# Nanobody substitutions against a VapC family toxin

Target, a type II toxin-antitoxin system VapC family toxin from Anaerolineae: MKSKFDVLIDSDAFVGWLLPADAHADHATKQFLAFEQSSTAIVTTNWVIAETATVLSHRKGQDLARLFLSMMEEGKFPIIRIDERLEEEAFAVFKTQEKKGTSMTDCANVAVMQRFAISYIYSFDRFYKHQRLDFEVVSS

Starting nanobody: EVQLVESGGGLVQTGDSLRLSCAASGSTLDHSMIAWFRQAPGKQRELVARVYFDGDTSYADFAKVRFTISRDTAKQTVYLQMSSLRPEDTAVYYCAVMSFSSSYWGQGTQVTVSS

The two are predicted to dock like this:
């Protein structure tokens, strides 16, 4: 069964695209263009957006965080909203996993991919490579 | 409606300089990430230079020394200053307003560098 979306976008991918000094800046620039050129159906979550805006505010400043939110709104970037059920599923993933410091947003991403049958995640976090799930990681 | 119009291309000789311009409609460039790309016949379109909304810039390796990107928001124009041009710089040059999924592209301007 084919999902409506091909790739879930994680916060570190957005940060890499927006920050030239980020270690992943070159990869993210090329990868987002590749998604566009291949008409890949990309999506994110409201928790990823919240995390990304906070990270941008800390690392660069409030103006970049505001720009990011405006880009997401004006571009009508597809968003899966973490509702109460998805939140409970994210909490279950978080409680079951063993790695210290794993973000709740990462766990919500796993829950979303499972519920919506999304095959790929674009992320640089090693957390996703250690998940025993039927999806693949888009990263270097 | 967003419109991008490149200009400044043409036929030049090896060693010459050219300044390409990308004129944008309205206030498009106030808070945008803008890039120049180029595409030679039979090749993939490749990034040349990028200016981030805060003024930071980045360049492809081949462009770092010889090319300079700049933005004039008052004129709603982005420039690519090219110097020491070589035959391998021959390509159609495009400007783009970058986005996560639906970048806006100009029609391109031809640069031809003869021996």
């Amino acid at each position: 069964m084919k999902s409506k979306f091909d790739v879930l976008i994680d916060s570190d991918a957005f940060v890499g695209w927006l920050l030239p000094a980020d270690a992943h800046a070159d990869h993210a620039t090329k990868q987002f263009l590749a998604f566009e050129q291949s008409s890949t159906a990309i999506v994110t979550t409201n928790w990823v957006i919240a995390e990304t805006a906070t990270v941008l505010s800390h690392r660069k400043g409030q103006d970049l965080a505001r720009l990011f939110l405006s880009m997401m709104e004006e571009g009508k970037f597809p968003i899966i909203r973490i509702d109460e059920r998805l939140e409970e599923e994210a909490f279950a993933v978080f409680k079951t996993q063993e790695k210290k410091g794993t973000s709740m947003t990462d766990c919500a991403n796993v829950a979303v991919m499972q519920r919506f049958a999304i095959s790929y995640i674009y992320s640089f976090d090693r957390f996703y490579k250690h998940q025993r799930l039927d999806f693949e990681v888009v990263s270097s | 409606e967003v419109q991008l119009v490149e200009s400044g291309g043409g036929l030049v000789q090896t060693g010459d300089s050219l300044r390409l311009s990308c004129a944008a409609s309205g206030s498009t460039l106030d808070h945008s990430m803008i890039a120049w790309f180029r595409q030679a016949p039979g090749k993939q379109r490749e990034l040349v230079a990028r200016v981030y909304f805060d003024g930071d810039t980045s360049y492809a390796d081949f462009a770092k020394v010889r090319f300079t990107i700049s933005r004039d928001t008052a004129k709603q124009t982005v420039y690519l200053q090219m110097s020491s041009l070589r035959p391998e710089d021959t390509a159609v040059y495009y400007c783009a307003v970058m986005s996560f999924s639906s970048s806006y592209w100009g029609q391109g301007t031809q640069v031809t560098v003869s021996s």

The site was a largely helical, hydrophobic face of the target, including Trp17, Leu18, Phe32, Leu67 and Met71, with charges at Glu36 and Lys60. Numbering is sequential along each chain, with no antibody scheme. All structures and binding outcomes here were computed, and none was measured. Each mutant was compared with the baseline, the best design up to that point.

## Y52V+S103G

Predicted binding was much weaker. In CDR2, Tyr52 had rested against target Leu18 and Pro20, whereas valine only grazed Leu64 and Leu67. In CDR3, glycine lost Ser103's hydrogen bonds to target Glu36. Either loss could have been responsible.

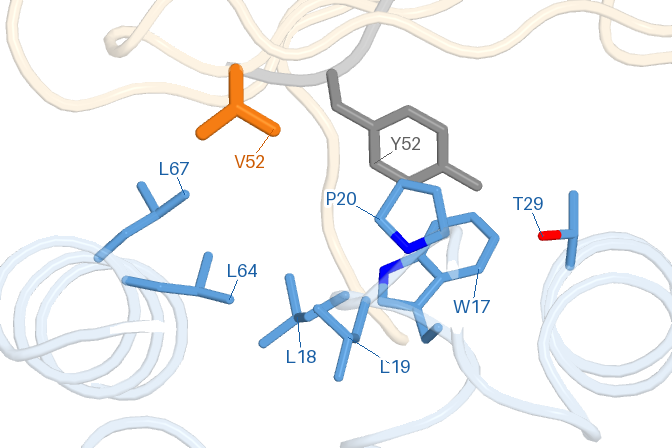
Y52V near target Leu18, Pro20, Leu64 and Leu67, with the old side chain gray, the new one orange and target residues blue. In every panel, a dashed line is a polar contact in that particular model; the description keeps to bonds found in a majority of the models.

## S99A

This substitution was predicted to be harmless, and the baseline stayed. Serine and alanine both only brushed target Trp17 and Glu36, so this CDR3 hydroxyl apparently contributed little.

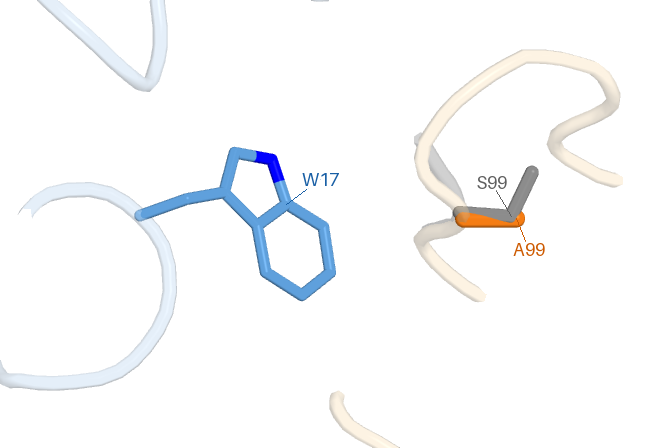
S99A beside target Trp17.

## Y52F+F100S

The pair was a large predicted loss, and the mutant could not be placed reliably on the target. Phe100 in CDR3 had nestled among target Phe14, Trp17, Phe32, Met71 and their neighbors. Small, polar serine probably could not fill that hydrophobic pocket, though Tyr52's missing hydroxyl may also have mattered.

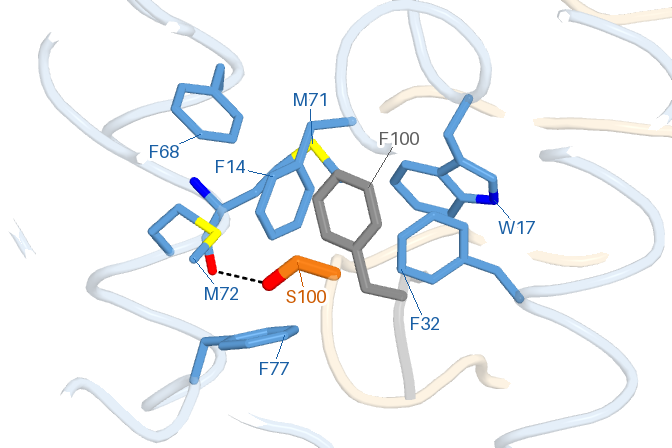
F100S among target Phe14, Trp17, Phe32, Met71 and Phe77.

## S101R

The mutant outperformed in silico and became the baseline. Ser101 had scarcely reached target Glu36. Arginine lay against target Ile42, Phe77 and Pro78 and hydrogen-bonded to the backbone of Gly75 and Lys76. Its long aliphatic stem and guanidinium tip seemed well matched to a greasy patch beside backbone carbonyls.

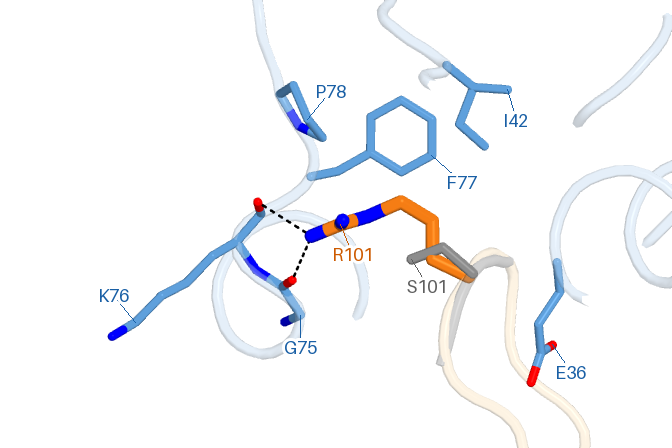
S101R with target Ile42, Gly75, Lys76, Phe77 and Pro78.

## D56R

Predicted binding was weaker. Arginine kept this CDR2 position's contact with target Pro20, reached Leu64 and hydrogen-bonded to the Leu18 backbone, but brought positive charge close to target Lys60. Binder Phe53 also lost target Trp17, Leu18 and Met71. Repulsion and lost packing probably outweighed the additions.

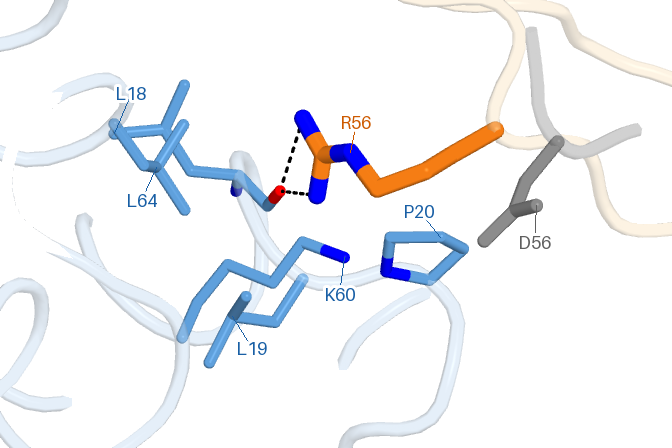
D56R near target Leu18, Pro20, Lys60 and Leu64.

## D56K+F100V

This mutant underperformed badly in silico. Lys56 put a like charge near target Lys60 and gave up Pro20. Valine, smaller than Phe100, no longer reached target Leu18, Phe68, Met71 or Met72, and binder Arg50 lost a salt bridge to target Asp26. Both substitutions plausibly hurt.

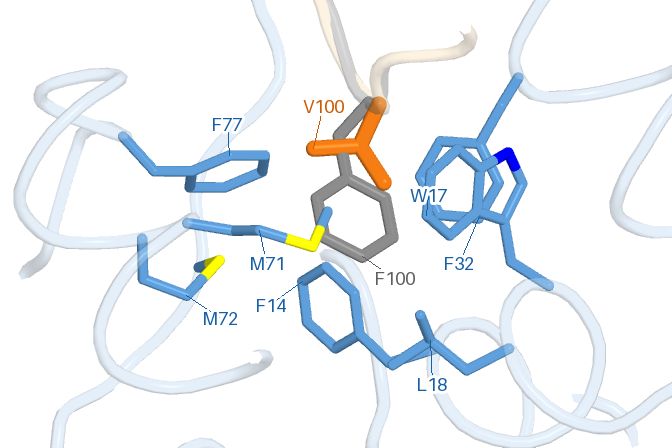
F100V among target Phe14, Trp17, Phe32, Met71 and Met72.

## S99R+S102N

The pair was a predicted gain and was carried forward. Ser102 in CDR3 had only skimmed target Glu36, whereas Asn102 hydrogen-bonded to it through the backbone. Arg99 remained peripheral, lightly touching target Trp17, Glu36 and Gly75. The loop may have settled better, but neither substitution was tested alone.

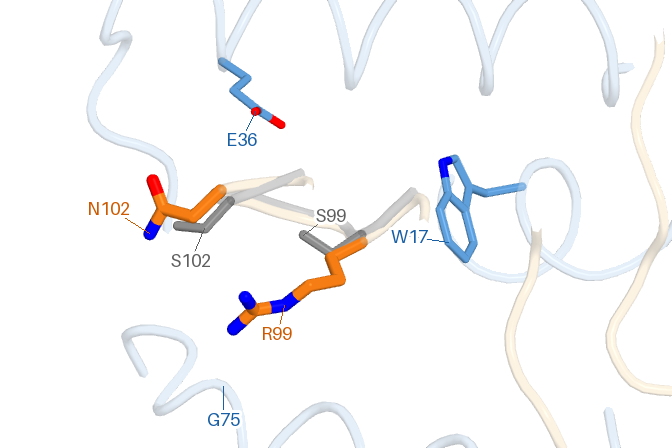
S99R+S102N near target Trp17, Glu36 and Gly75.

## M98L+N102S

Predicted binding was about the same, so the baseline stood. Leu98 in CDR3 kept methionine's contact with target Trp17 and picked up Leu33, which framework Trp105 relinquished. Ser102 retained the backbone hydrogen bond to target Glu36, suggesting that this bond did not require asparagine.

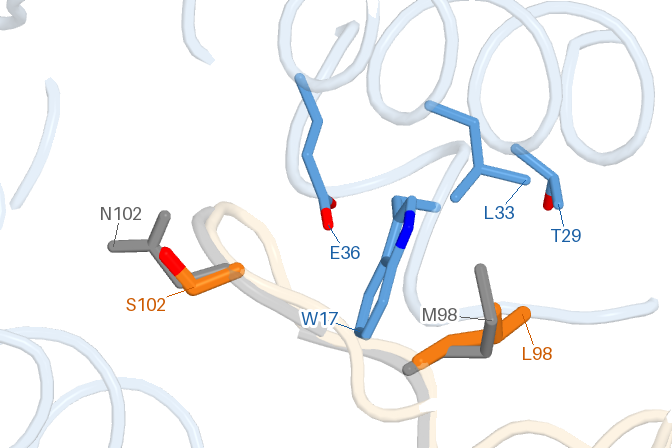
M98L+N102S with target Trp17, Leu33 and Glu36.

## R99K+F100L

These substitutions were predicted to be harmless but were not kept. Lys99 was as peripheral as arginine. Leu100 held target Phe14, Trp17, Phe32, Met71 and Phe77 while losing Leu18, Phe68 and Met72, and binder Met98 slipped off target Trp17. Leucine apparently filled enough of the pocket without a ring.

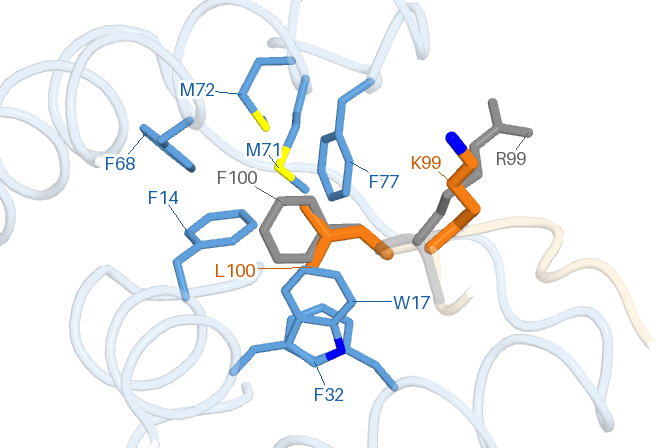
R99K+F100L with target Phe14, Trp17, Phe32, Met71 and Phe77.

## R50Y+F100I

A large predicted loss followed. Arg50 in CDR2 had formed a salt bridge with target Asp26 and a hydrogen bond with Thr29; uncharged tyrosine made neither. Ile100 fell short of target Leu18, Met71 and Met72, and binder Phe53 lost packing too. The cost could not be assigned to one substitution.

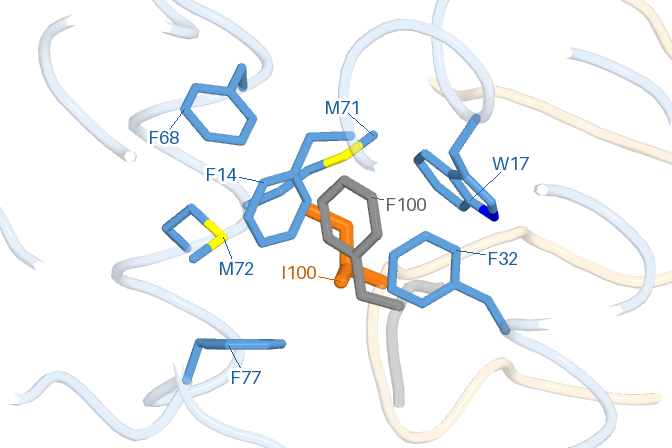
F100I among target Phe14, Trp17, Phe32, Phe68 and Phe77.

## Y52N+F100L

The mutant underperformed in silico. Asn52 kept target Pro20 but traded tyrosine's packing against Leu18 for a hydrogen bond to its backbone. Leu100 this time also missed target Met71. Since F100L had been tolerated alongside R99K, losing the Tyr52 ring was the likelier cause.

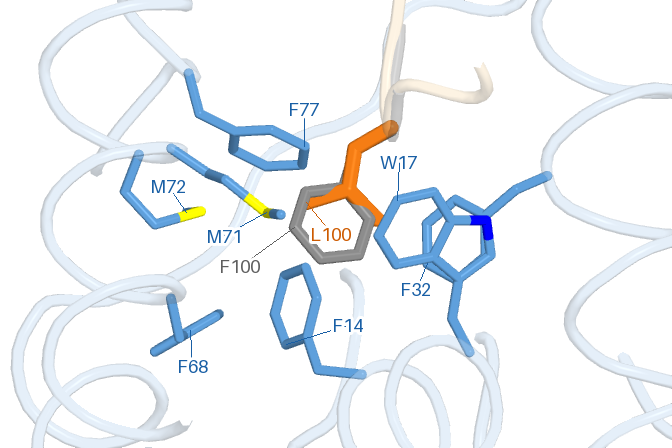
F100L among target Phe14, Trp17, Phe32 and Phe77.

## N102L+S103T

Together these were predicted to be very harmful. Thr103 preserved serine's hydrogen bonds to target Glu36, but Leu102 lost its backbone bond to that residue. Leucine beside a carboxylate, or threonine's extra methyl, may have unsettled the loop, although the contacts hardly explained so large a drop.

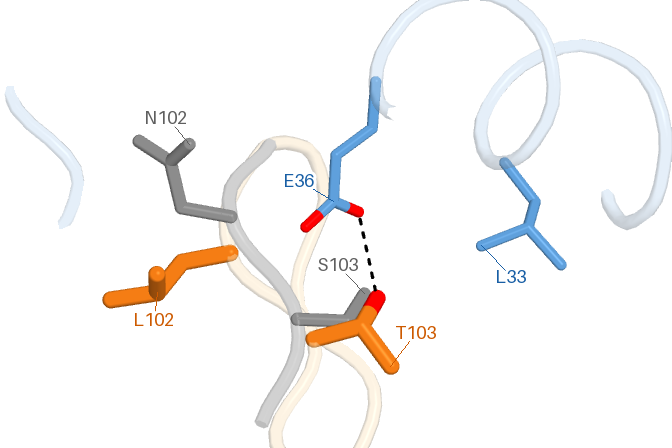
N102L+S103T beside target Leu33 and Glu36.

## R50F+Y52M

Predicted binding was far weaker. Phe50 met target Pro20 but lacked arginine's polar bonds to Asp26 and Thr29, while Met52 only brushed the Leu18 that tyrosine had covered. Binder Phe53 left target Trp17, Leu18 and Met71. A new salt bridge from binder Arg99 to target Glu74 evidently did not compensate.

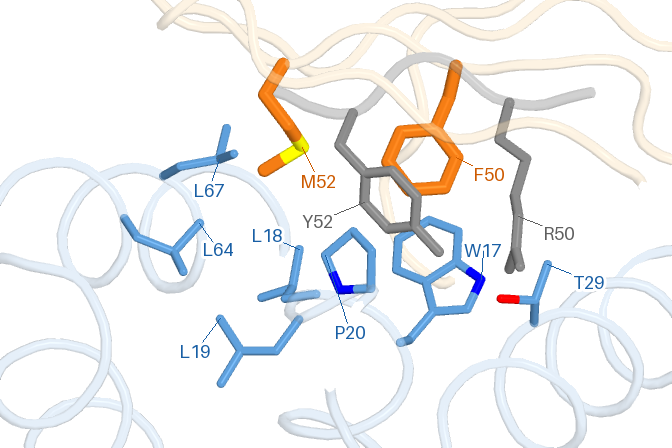
R50F+Y52M near target Trp17, Leu18, Pro20 and Thr29.

## R101Y+S103W

This mutant fared much worse in silico. Tyr101 still covered target Ile42, Phe77 and Pro78, but without arginine's hydrogen bonds to the target backbone. Trp103 exchanged serine's hydrogen bonds for packing against target Phe32, Leu33 and Glu36. Aromatic bulk seemed a poor replacement for these polar interactions.

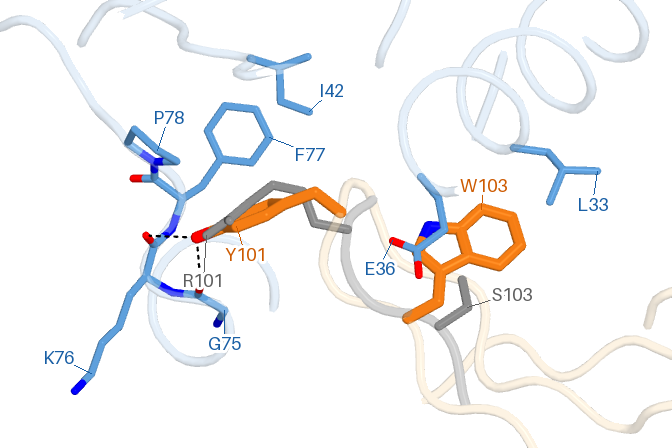
R101Y+S103W with target Leu33, Glu36, Ile42, Phe77 and Pro78.

## D56G+R101K

The result was a predicted loss. Asp56 had touched target Pro20 and paired with Lys60, whereas glycine made no lasting contact. Lys101 kept target Ile42 and Phe77 but lost Pro78 and the bonds to Gly75 and Lys76. Positive charge alone apparently did not reproduce arginine's contacts.

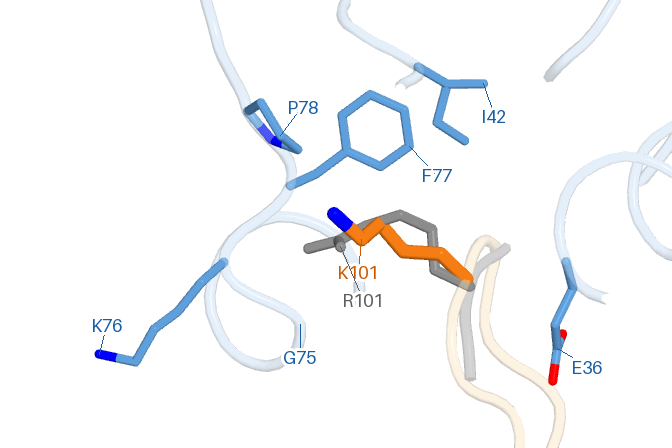
R101K near target Ile42, Gly75, Lys76, Phe77 and Pro78.

## Y52N+R99M

Predicted binding weakened sharply. Asn52 retained target Pro20 but not Leu18. Met99 leaned against target Met71 and Glu74, while binder Asn102 lost its backbone bond to target Glu36. The drop exceeded that of Y52N+F100L, hinting that methionine may have disturbed CDR3.

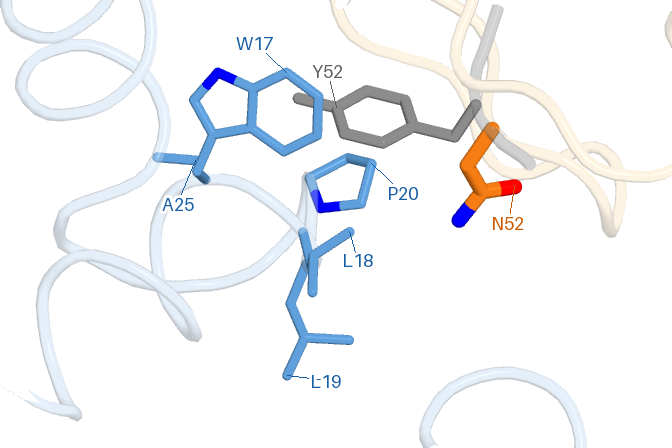
Y52N near target Trp17, Leu18 and Pro20.

## D54S+S103A

The pair was predicted to be strongly harmful. Ser54 in CDR2 gave up aspartate's salt bridge to target Lys60. Ala103 lost the hydrogen bonds to target Glu36, as did binder Asn102. New contacts between binder His31 and target Glu74 apparently could not offset releasing both charged residues.

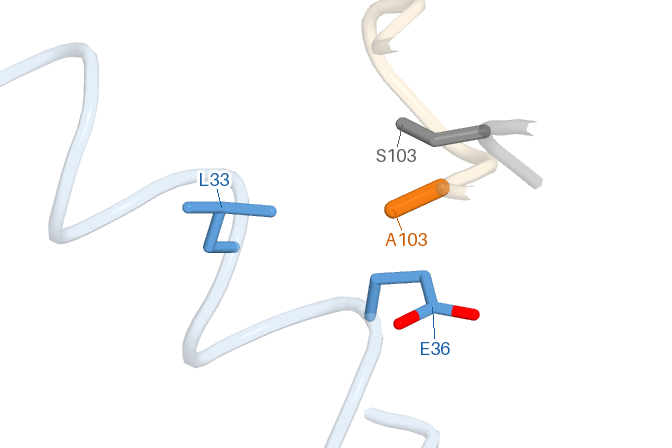
S103A beside target Leu33 and Glu36.

## M33F+F53Y

Predicted binding was stronger, and the mutant became the baseline. In CDR1, Met33 had contacted target Trp17, and phenylalanine extended this to Leu18, Leu67 and Met71. Tyr53 kept target Leu64 and Leu67 but ceded Trp17, Leu18 and Met71. The rings may have shared this hydrophobic surface more effectively, though neither substitution was isolated.

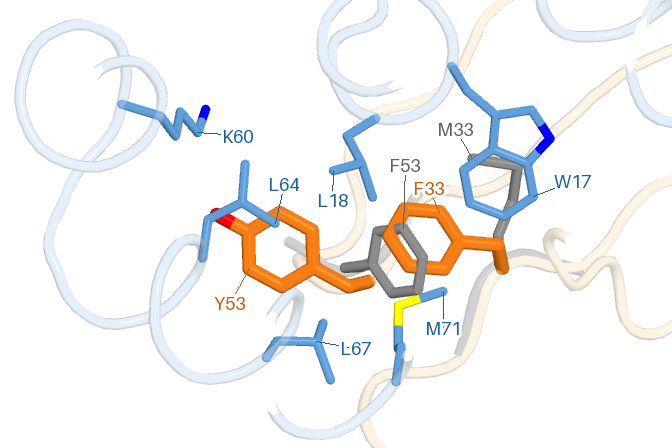
M33F+F53Y with target Trp17, Leu18, Leu64, Leu67 and Met71.

## Final design

The best design carried M33F+F53Y+S99R+S101R+S102N. Its predicted binding was far stronger than that of the starting nanobody, and its interface was modelled with confidence.

Final sequence: EVQLVESGGGLVQTGDSLRLSCAASGSTLDHSFIAWFRQAPGKQRELVARVYYDGDTSYADFAKVRFTISRDTAKQTVYLQMSSLRPEDTAVYYCAVMRFRNSYWGQGTQVTVSS

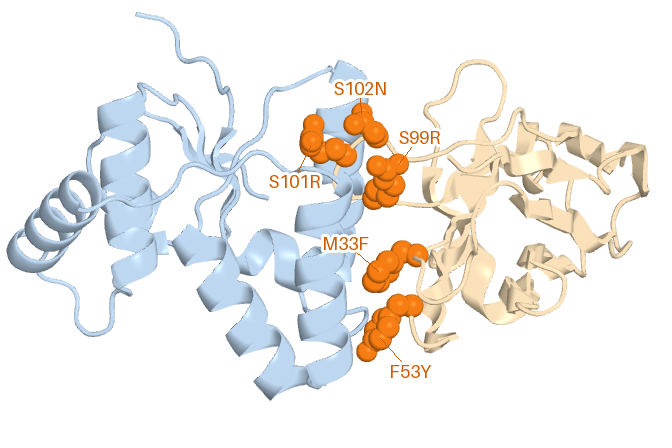
The final complex, with the target pale blue, the binder pale orange and side chains that differ from the start as orange spheres.

## What the predictions favor

The predictions favored a hydrophobic center. Binder Phe100 filled the pocket around target Phe14, Trp17, Phe32 and Phe77; leucine was tolerated in one pairing, while serine, valine and isoleucine appeared only in much poorer mutants. Binder Phe33, Tyr52 and Tyr53 covered target Leu18, Pro20, Leu64, Leu67 and Met71. Position 98 accepted methionine or leucine against target Trp17, and framework Phe37 and Trp105 met target Leu33.

Around that center, they favored specific polar partners. Binder Arg101, the only gain traced to a single substitution, combined packing with hydrogen bonds to the backbone of target Gly75 and Lys76. Binder Asp54 and Asp56 paired with target Lys60, Arg50 bonded to target Thr29, and small polar residues at 102 and 103 held target Glu36. Binder position 99 was more permissive, accepting alanine for serine and lysine for arginine.

The predictions argued against positive charge near target Lys60. They also disfavored replacing binder Tyr52 or Arg101, putting aromatics at 50, and changing Ser103, although those warnings rested on paired substitutions.